# Designing a minibinder against dihydrofolate reductase

The target is dihydrofolate reductase from Bacteroidota, an enzyme that regenerates tetrahydrofolate.

Target sequence: MLTLIVAHDQNLLIGGGNRLLWHLPEDLKRFKALTSGHPILMGRKTFESIGRPLPQRTNIVITRNPDWSHEGVLTAESLEEAIGMASMKDSEIFLIGGGELYRQGLPHADLLEITEVHAEFDGDTWFPEYRSDFTELSREVHPASAEQPIGYAFVRYARK

Starting binder, 64 residues: MSKAEIYEFEIRRFQRRVERLLKRIKRMSPEKRRYVLRNIEFLIEVIEILLPKLIEELEREARQ

Backbone model:
Amino acid sequence: MLTLIVAHDQNLLIGGGNRLLWHLPEDLKRFKALTSGHPILMGRKTFESIGRPLPQRTNIVITRNPDWSHEGVLTAESLEEAIGMASMKDSEIFLIGGGELYRQGLPHADLLEITEVHAEFDGDTWFPEYRSDFTELSREVHPASAEQPIGYAFVRYARK
Amino acid sequence: MSKAEIYEFEIRRFQRRVERLLKRIKRMSPEKRRYVLRNIEFLIEVIEILLPKLIEELEREARQ
Repeated sequence: MLTLIVAHDQNLLIGGGNRLLWHLPEDLKRFKALTSGHPILMGRKTFESIGRPLPQRTNIVITRNPDWSHEGVLTAESLEEAIGMASMKDSEIFLIGGGELYRQGLPHADLLEITEVHAEFDGDTWFPEYRSDFTELSREVHPASAEQPIGYAFVRYARK
Repeated sequence: MSKAEIYEFEIRRFQRRVERLLKRIKRMSPEKRRYVLRNIEFLIEVIEILLPKLIEELEREARQ
């Protein structure tokens, strides 16, 4: 089962120049809780943005560069290879970015774990439009507050 | 594609990947060799999981 896990703003924006667009500590806790013990699939730029392999997870970096390697990281040459590697070891696997891999992965996704960031930002990377092909299963709203001025929601989707 | 054909395709894909990695390993630094050998080990483990699945599906198809 392939799950895409992503945070996007009101316009589906997910990134801008490899910089952090928002700071949502509860989203980081949720990400860890959902992905721990499961394989995570990512592009090289996403891995470099994280800066280290995430503990308690099989880290698979998708790259066409045969000379790229890193301690604590497995590599795959394509998304299809990464899915094949991971799915033999675990029934639930997560694609965690970036934008090109989300576009490739969306047709294969069984579930989406979405963080809707209730603001608009400027950037250069977007998540593909998905709502026509997926049904909302649950929604947990976190309104803006003095301690967290940006509202957000955790939303689960399944393929129709 | 049948399940047997899917399993065979995956096995061949991973076999080719192991072969490509082994061809490059002597040109790598000692540190990169360690990382790549872990990758090869993982791919071999995946092939070992896939082989009995392929055999089971070929036997199932033969009964149809």

The target's site spans a loop (Pro66 to Glu71), a strand (Leu74 to Ala76), the adjoining Glu77 and a helix bearing Glu80, Glu81, Gly84, Met85, Met88 and Lys89. The binder meets it with two helices.

All structures here are predicted, and every verdict on binding is computed from them rather than measured. Each candidate is built on the baseline, the best design so far, and compared with it. Edited residues always belong to the binder.

## Candidate 1: Arg13Leu + Asn39Leu

Arg13 lies against the target's Glu80 and hydrogen-bonds to its backbone. Asn39 touches the target's Leu74 and hydrogen-bonds to Thr75. The candidate ranks worse. Leu13 only grazes Glu81, and Leu39 keeps just the Leu74 contact. Leucine side chains cannot hydrogen-bond, which may explain the loss, though neither edit is tested alone.

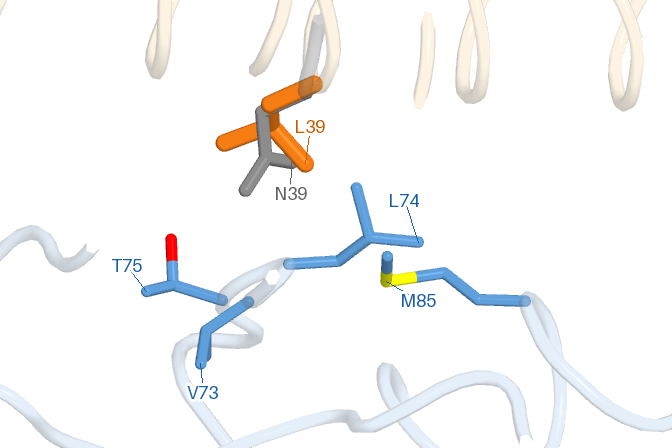
Asn39Leu near the target's Leu74 and Thr75, with the old side chain gray, the new one orange and target residues blue. In every panel, a dashed line is a polar contact in that particular model; some don't hold up in repeat predictions, and the text doesn't count them.

## Candidate 2: Lys32Glu + Lys53Glu

Lys32 hydrogen-bonds to the backbone of the target's Asp67, while Lys53 has no lasting contact. The calculation strongly disfavors the pair. Glu32 merely brushes Ser69, and Glu53 stays off the target. Negative charge probably suits this acidic loop poorly.

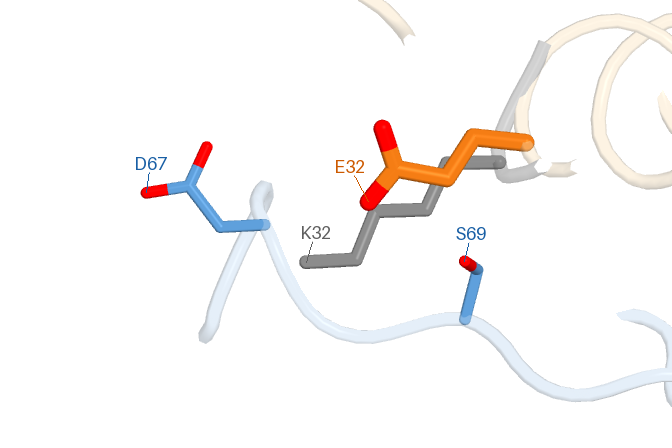
Lys32Glu beside the target's Asp67 and Ser69.

## Candidate 3: Tyr35Leu + Arg38Ala

Tyr35 rests along the target's Ser69, His70 and Glu71, and Arg38 grazes Leu74. This design is expected to be a weaker binder. Both replacements keep those neighbors. The binder's Lys32 and Arg34 gain salt bridges to Asp67 and Glu71, while its Ile49 leaves Lys89. The contacts offer no clear explanation.

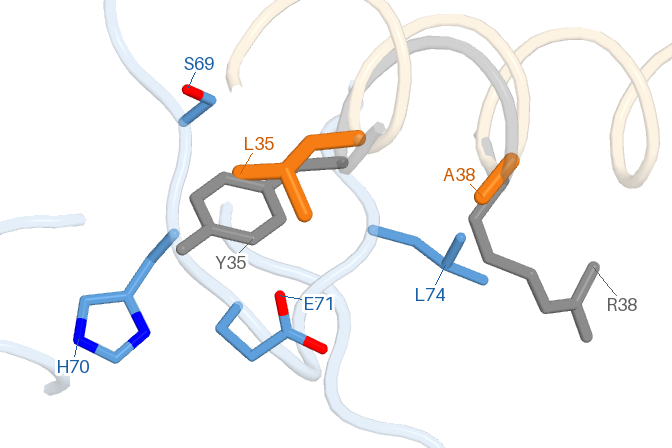
Tyr35Leu and Arg38Ala with the target's Ser69, His70, Glu71 and Leu74.

## Candidate 4: Lys32Val + Tyr35Val + Arg38Ala

These edits replace the residue bonded to the target's Asp67, the ring along Ser69 to Glu71 and the arginine near Leu74. The result ranks far worse. Val32 loses the hydrogen bond and Val35 loses Ser69, although the binder's Arg34 pairs with Glu71. Short, nonpolar valines are likely poor partners for a polar loop, and they also favor helices only weakly.

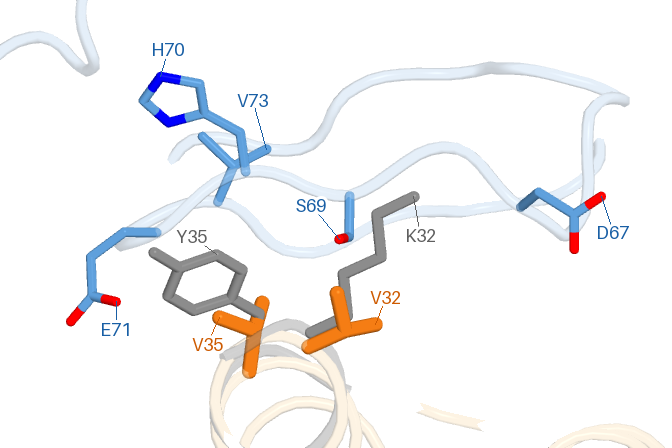
Tyr35Val and Lys32Val facing the target's Asp67, Ser69, His70 and Glu71.

## Candidate 5: Phe14Gln + Arg38Leu + Ile49Asn

Phe14 covers the target's Glu81, Gly84 and Met85, Arg38 skims Leu74, and Ile49 meets Met88 and Lys89. A much weaker binder is expected. The prediction finds no reliable placement, so new contacts cannot be read. Putting polar amides against the methionine-rich helix is a plausible cause.

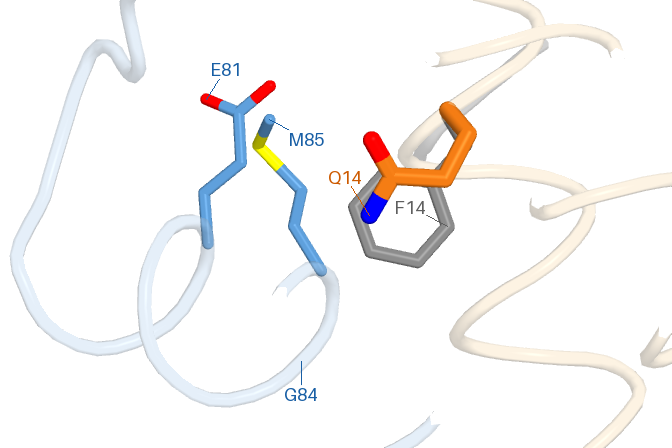
Phe14Gln with the target's Glu81, Gly84 and Met85.

## Candidate 6: Arg20Asn + Phe42Met + Leu50Met

Arg20 forms a salt bridge with the target's Glu77. Phe42 sits among Thr58, Leu74, Met85 and Lys89, and Leu50 touches Met88. The calculation disfavors this set. Asn20 loses the bridge, Met42 loses Thr58, and the binder's Ile49 leaves Lys89, while Met50 retains Met88. Either the lost charge pair or looser packing could be responsible.

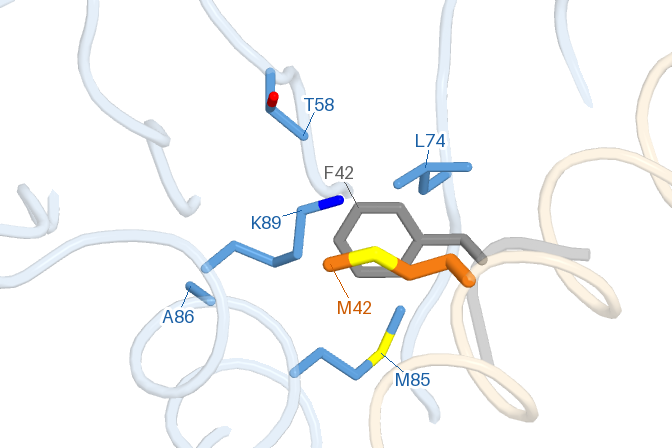
Phe42Met among the target's Thr58, Leu74, Met85 and Lys89.

## Candidate 7: Tyr35Leu + Arg38Asn + Asn39Leu

Tyr35 lines the target's loop, Arg38 lightly contacts Leu74, and Asn39 bonds to Thr75. Together the edits rank worse. Leu35 misses Ser69, Asn38 has no stable partner, and Leu39 touches only Leu74. New salt bridges from the binder's Lys32 and Arg34 apparently fail to compensate.

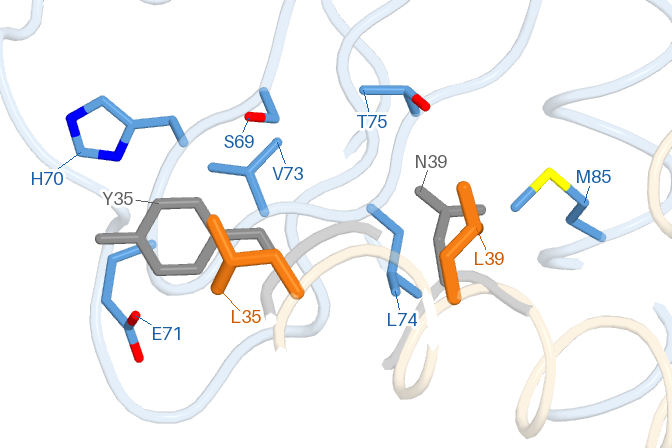
Tyr35Leu and Asn39Leu near the target's Ser69 to Glu71, Leu74 and Thr75.

## Candidate 8: Arg13Trp + Phe14Ile

Arg13 engages the target's Glu80, and Phe14 lies over Gly84 and its neighbors. This pair is heavily disfavored by the calculation. The binder's position becomes uncertain. Glycine leaves an open patch on a helix, which branched isoleucine may fill less well than a flat ring, but the bulky tryptophan could also contribute.

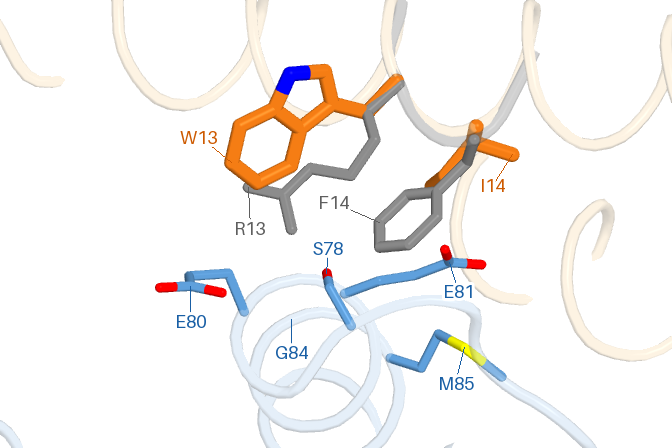
Arg13Trp and Phe14Ile by the target's Glu80, Glu81, Gly84 and Met85.

## Candidate 9: Phe14Asn + Arg17Tyr + Leu50Trp

Phe14 and Leu50 contact the target's helix. Arg17 hydrogen-bonds to Thr75 and forms salt bridges with Glu77 and Glu81. The candidate ranks far below the baseline. No dependable complex emerges, perhaps because a packing ring and a well-connected charge disappear together.

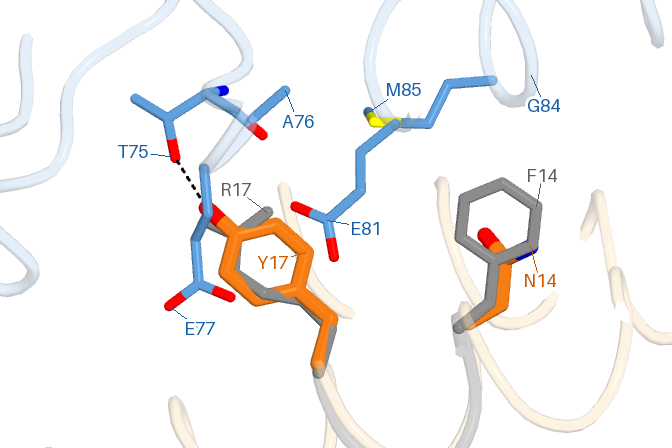
Arg17Tyr and Phe14Asn near the target's Thr75, Glu77, Glu81 and Met85.

## Candidate 10: Arg20Leu + Arg38Lys

Arg20 pairs with the target's Glu77, and Arg38 brushes Leu74. Weaker binding is expected. Lys38 keeps its slight contact, but Leu20 makes none, and the binder's Arg17 also loses its bridge to Glu77. Since the edit at 38 is conservative, the lost charge pairing is the likelier cause.

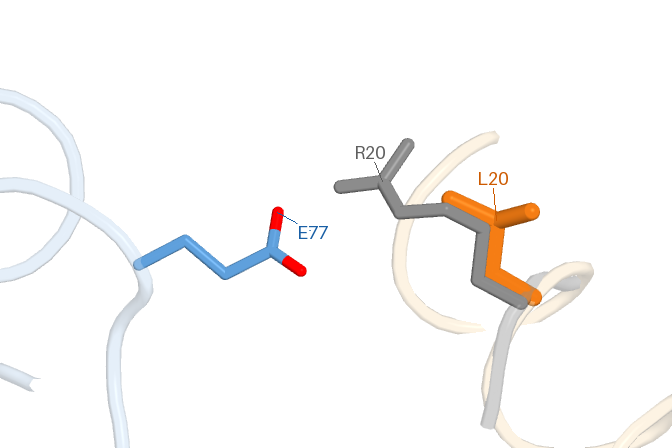
Arg20Leu beside the target's Glu77.

## Candidate 11: Lys32His + Tyr35Asn

Lys32 bonds to the backbone of the target's Asp67, and Tyr35 spans Ser69 to Glu71. The calculation favors this candidate, and it becomes the baseline. His32 lies against Asp67 and hydrogen-bonds to Ser69 and the Pro66 backbone. Asn35 also bonds to Ser69 and touches His70. Compact polar side chains seem to match the loop's exposed polar groups, though the credit cannot be divided.

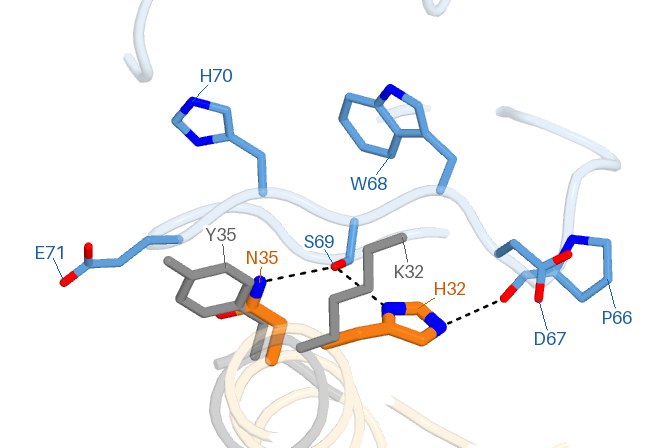
Tyr35Asn and Lys32His along the target's loop from Pro66 to Glu71.

## Candidate 12: Arg17His + Arg24Trp

Arg17 links the target's Thr75, Glu77 and Glu81, while Arg24 touches Pro66 and pairs with Asp67. The design ranks worse than the new baseline. His17 hydrogen-bonds to Glu81 but loses Thr75 and the salt bridges, and Trp24 finds no steady partner. Arginine's reach and charge are probably missed.

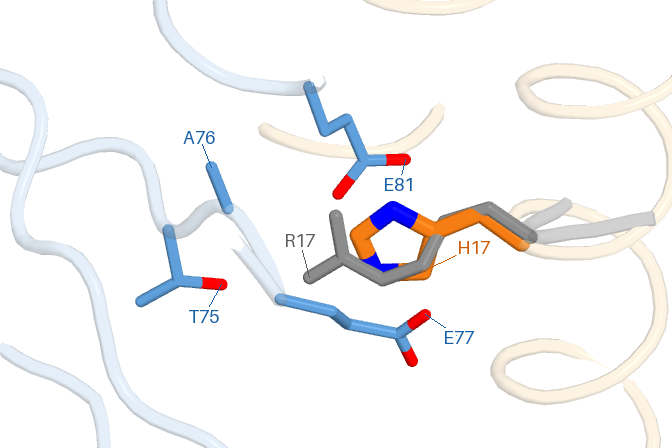
Arg17His with the target's Thr75, Glu77 and Glu81.

## Candidate 13: Arg13Thr + Arg17Tyr

In this baseline Arg13 rests against the target's Glu80 and Glu81, and Arg17 retains its network. A weaker binder is expected. Thr13 touches only Glu81. Tyr17 preserves hydrogen bonding to Thr75 and contacts Ala76 and Glu77, but forms no salt bridges. This suggests that hydrogen bonds alone do not replace positive charge here.

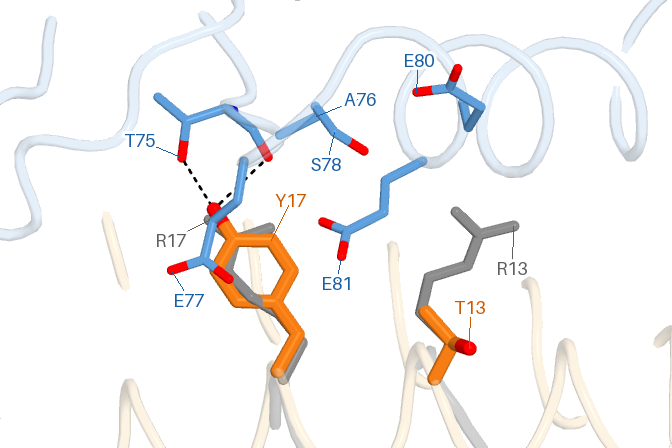
Arg17Tyr and Arg13Thr near the target's Thr75, Glu77, Glu80 and Glu81.

## Candidate 14: Arg13Phe + Phe14Leu

Arg13 contacts the target's Glu80 and Glu81, and Phe14 covers Glu81, Gly84 and Met85. The edits rank much worse. Phe13 reaches only Glu81, and Leu14 scarcely meets Met85. Moving the ring one position along evidently fails to restore coverage of Gly84.

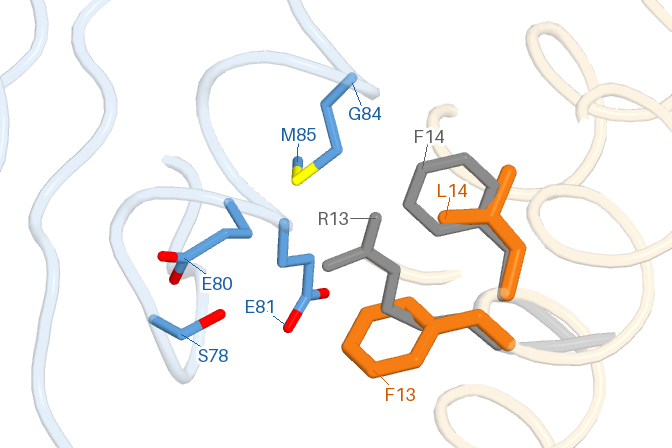
Arg13Phe and Phe14Leu facing the target's Glu80, Glu81, Gly84 and Met85.

## Candidate 15: Phe14Met + Leu43Met + Glu45Phe

Phe14 and Leu43 both touch the target's Met85, and Glu45 pairs with Lys89. The calculation disfavors this trio by a wide margin. Met14 keeps only Met85, Met43 and Phe45 make glancing contacts, and the salt bridge is gone. The binder's Val46 and Leu50 also lose methionine contacts, suggesting a general loosening.

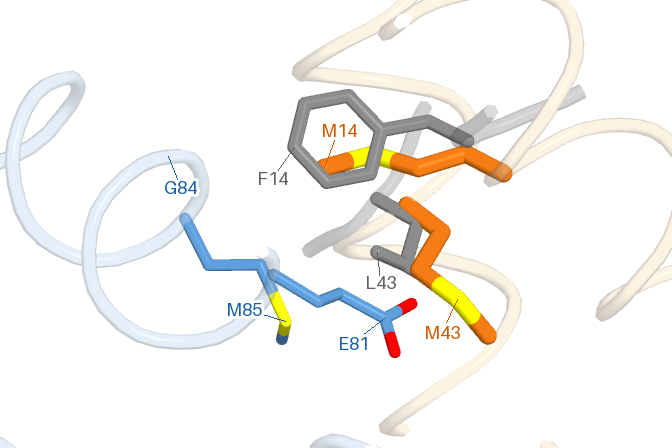
Phe14Met and Leu43Met by the target's Glu81, Gly84 and Met85.

## Candidate 16: Glu10Phe + Asn39Leu + Leu50Ala

Glu10 grazes the target's Gly84, Asn39 touches Leu74 and bonds to Thr75, and Leu50 meets Met88. This design is expected to be a stronger binder and becomes the baseline. Phe10 spreads across Glu80, Gly84 and Met88, Leu39 keeps only Leu74, and Ala50 still touches Met88. The binder's Tyr7 and Phe9 now reach Met88 and Glu80 respectively, and its Arg13 trades Glu80 for a salt bridge with Glu81.

Replacing an acid with a ring beside this acidic yet partly nonpolar helix is a plausible source of the gain, although no edit is isolated. Asn39Leu also appears in less favored candidates, so it may simply be tolerated.

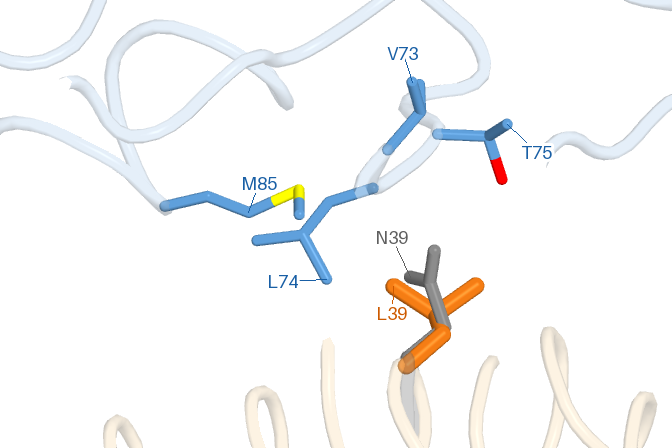
Asn39Leu beside the target's Val73, Leu74, Thr75 and Met85.

## Candidate 17: Phe9Ile + Ala50Arg

Phe9 touches the target's Glu80, and Ala50 touches Met88. The candidate ranks worse. Ile9 loses its contact, while Arg50 lies against Met88 and hydrogen-bonds to its backbone. The binder's Leu51 and Leu54 gain Met88 as its Tyr7 and Phe10 lose it, so the new contacts may come at the expense of better aromatic packing.

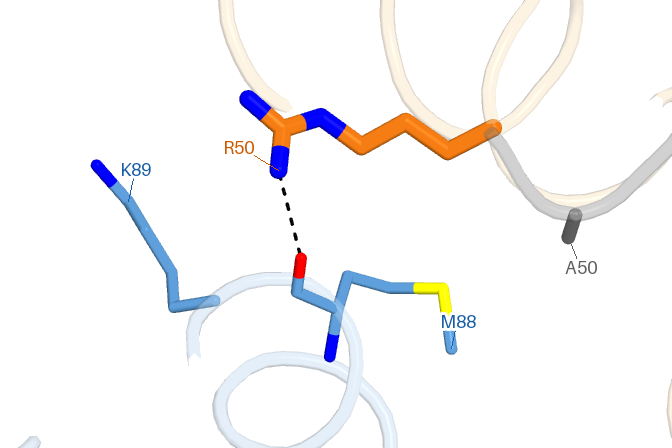
Ala50Arg with the target's Met88 and Lys89.

## The final design

Candidate 16 is the best overall. It carries Glu10Phe + Lys32His + Tyr35Asn + Asn39Leu + Leu50Ala, ranks better than the start and has a confidently predicted interface.

Final sequence: MSKAEIYEFFIRRFQRRVERLLKRIKRMSPEHRRNVLRLIEFLIEVIEIALPKLIEELEREARQ

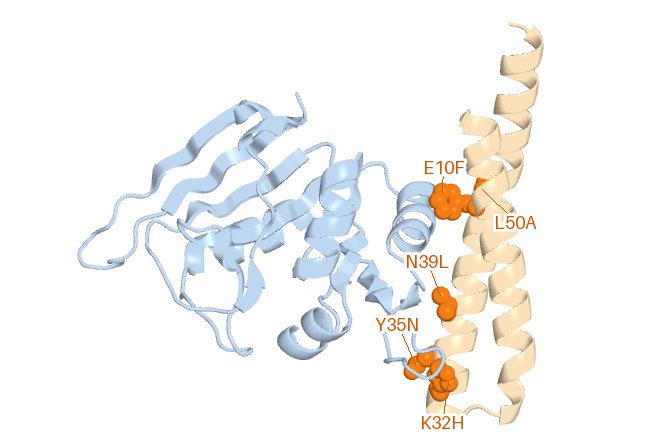
The final complex, with the target pale blue, the binder pale orange and side chains that differ from the start as orange spheres.

## What this target wants

The predictions favor aromatic rings at binder positions 10 and 14 over the target's Gly84 and neighboring methionines, supported by Tyr7 and Phe9. Every candidate that replaces Phe14 ranks far worse, although each carries other edits too. Hydrophobic residues at binder positions 42, 43, 46 and 49 cover the target's surface from Leu74 to Lys89, and alanine suffices at 50.

They also favor complementary charges: binder arginines at 13, 17 and 20 for the target's Glu77 and Glu81, another at 24 for Asp67, and glutamate at 45 for Lys89. At the target's loop around Ser69, they prefer compact hydrogen-bonding residues, histidine at binder position 32 with asparagine at 35.

The changes to avoid, as far as these combined edits show, are losing the ring at 14, removing the arginines that face acids, and presenting the loop with an acid or aliphatic side chains at 32 and 35.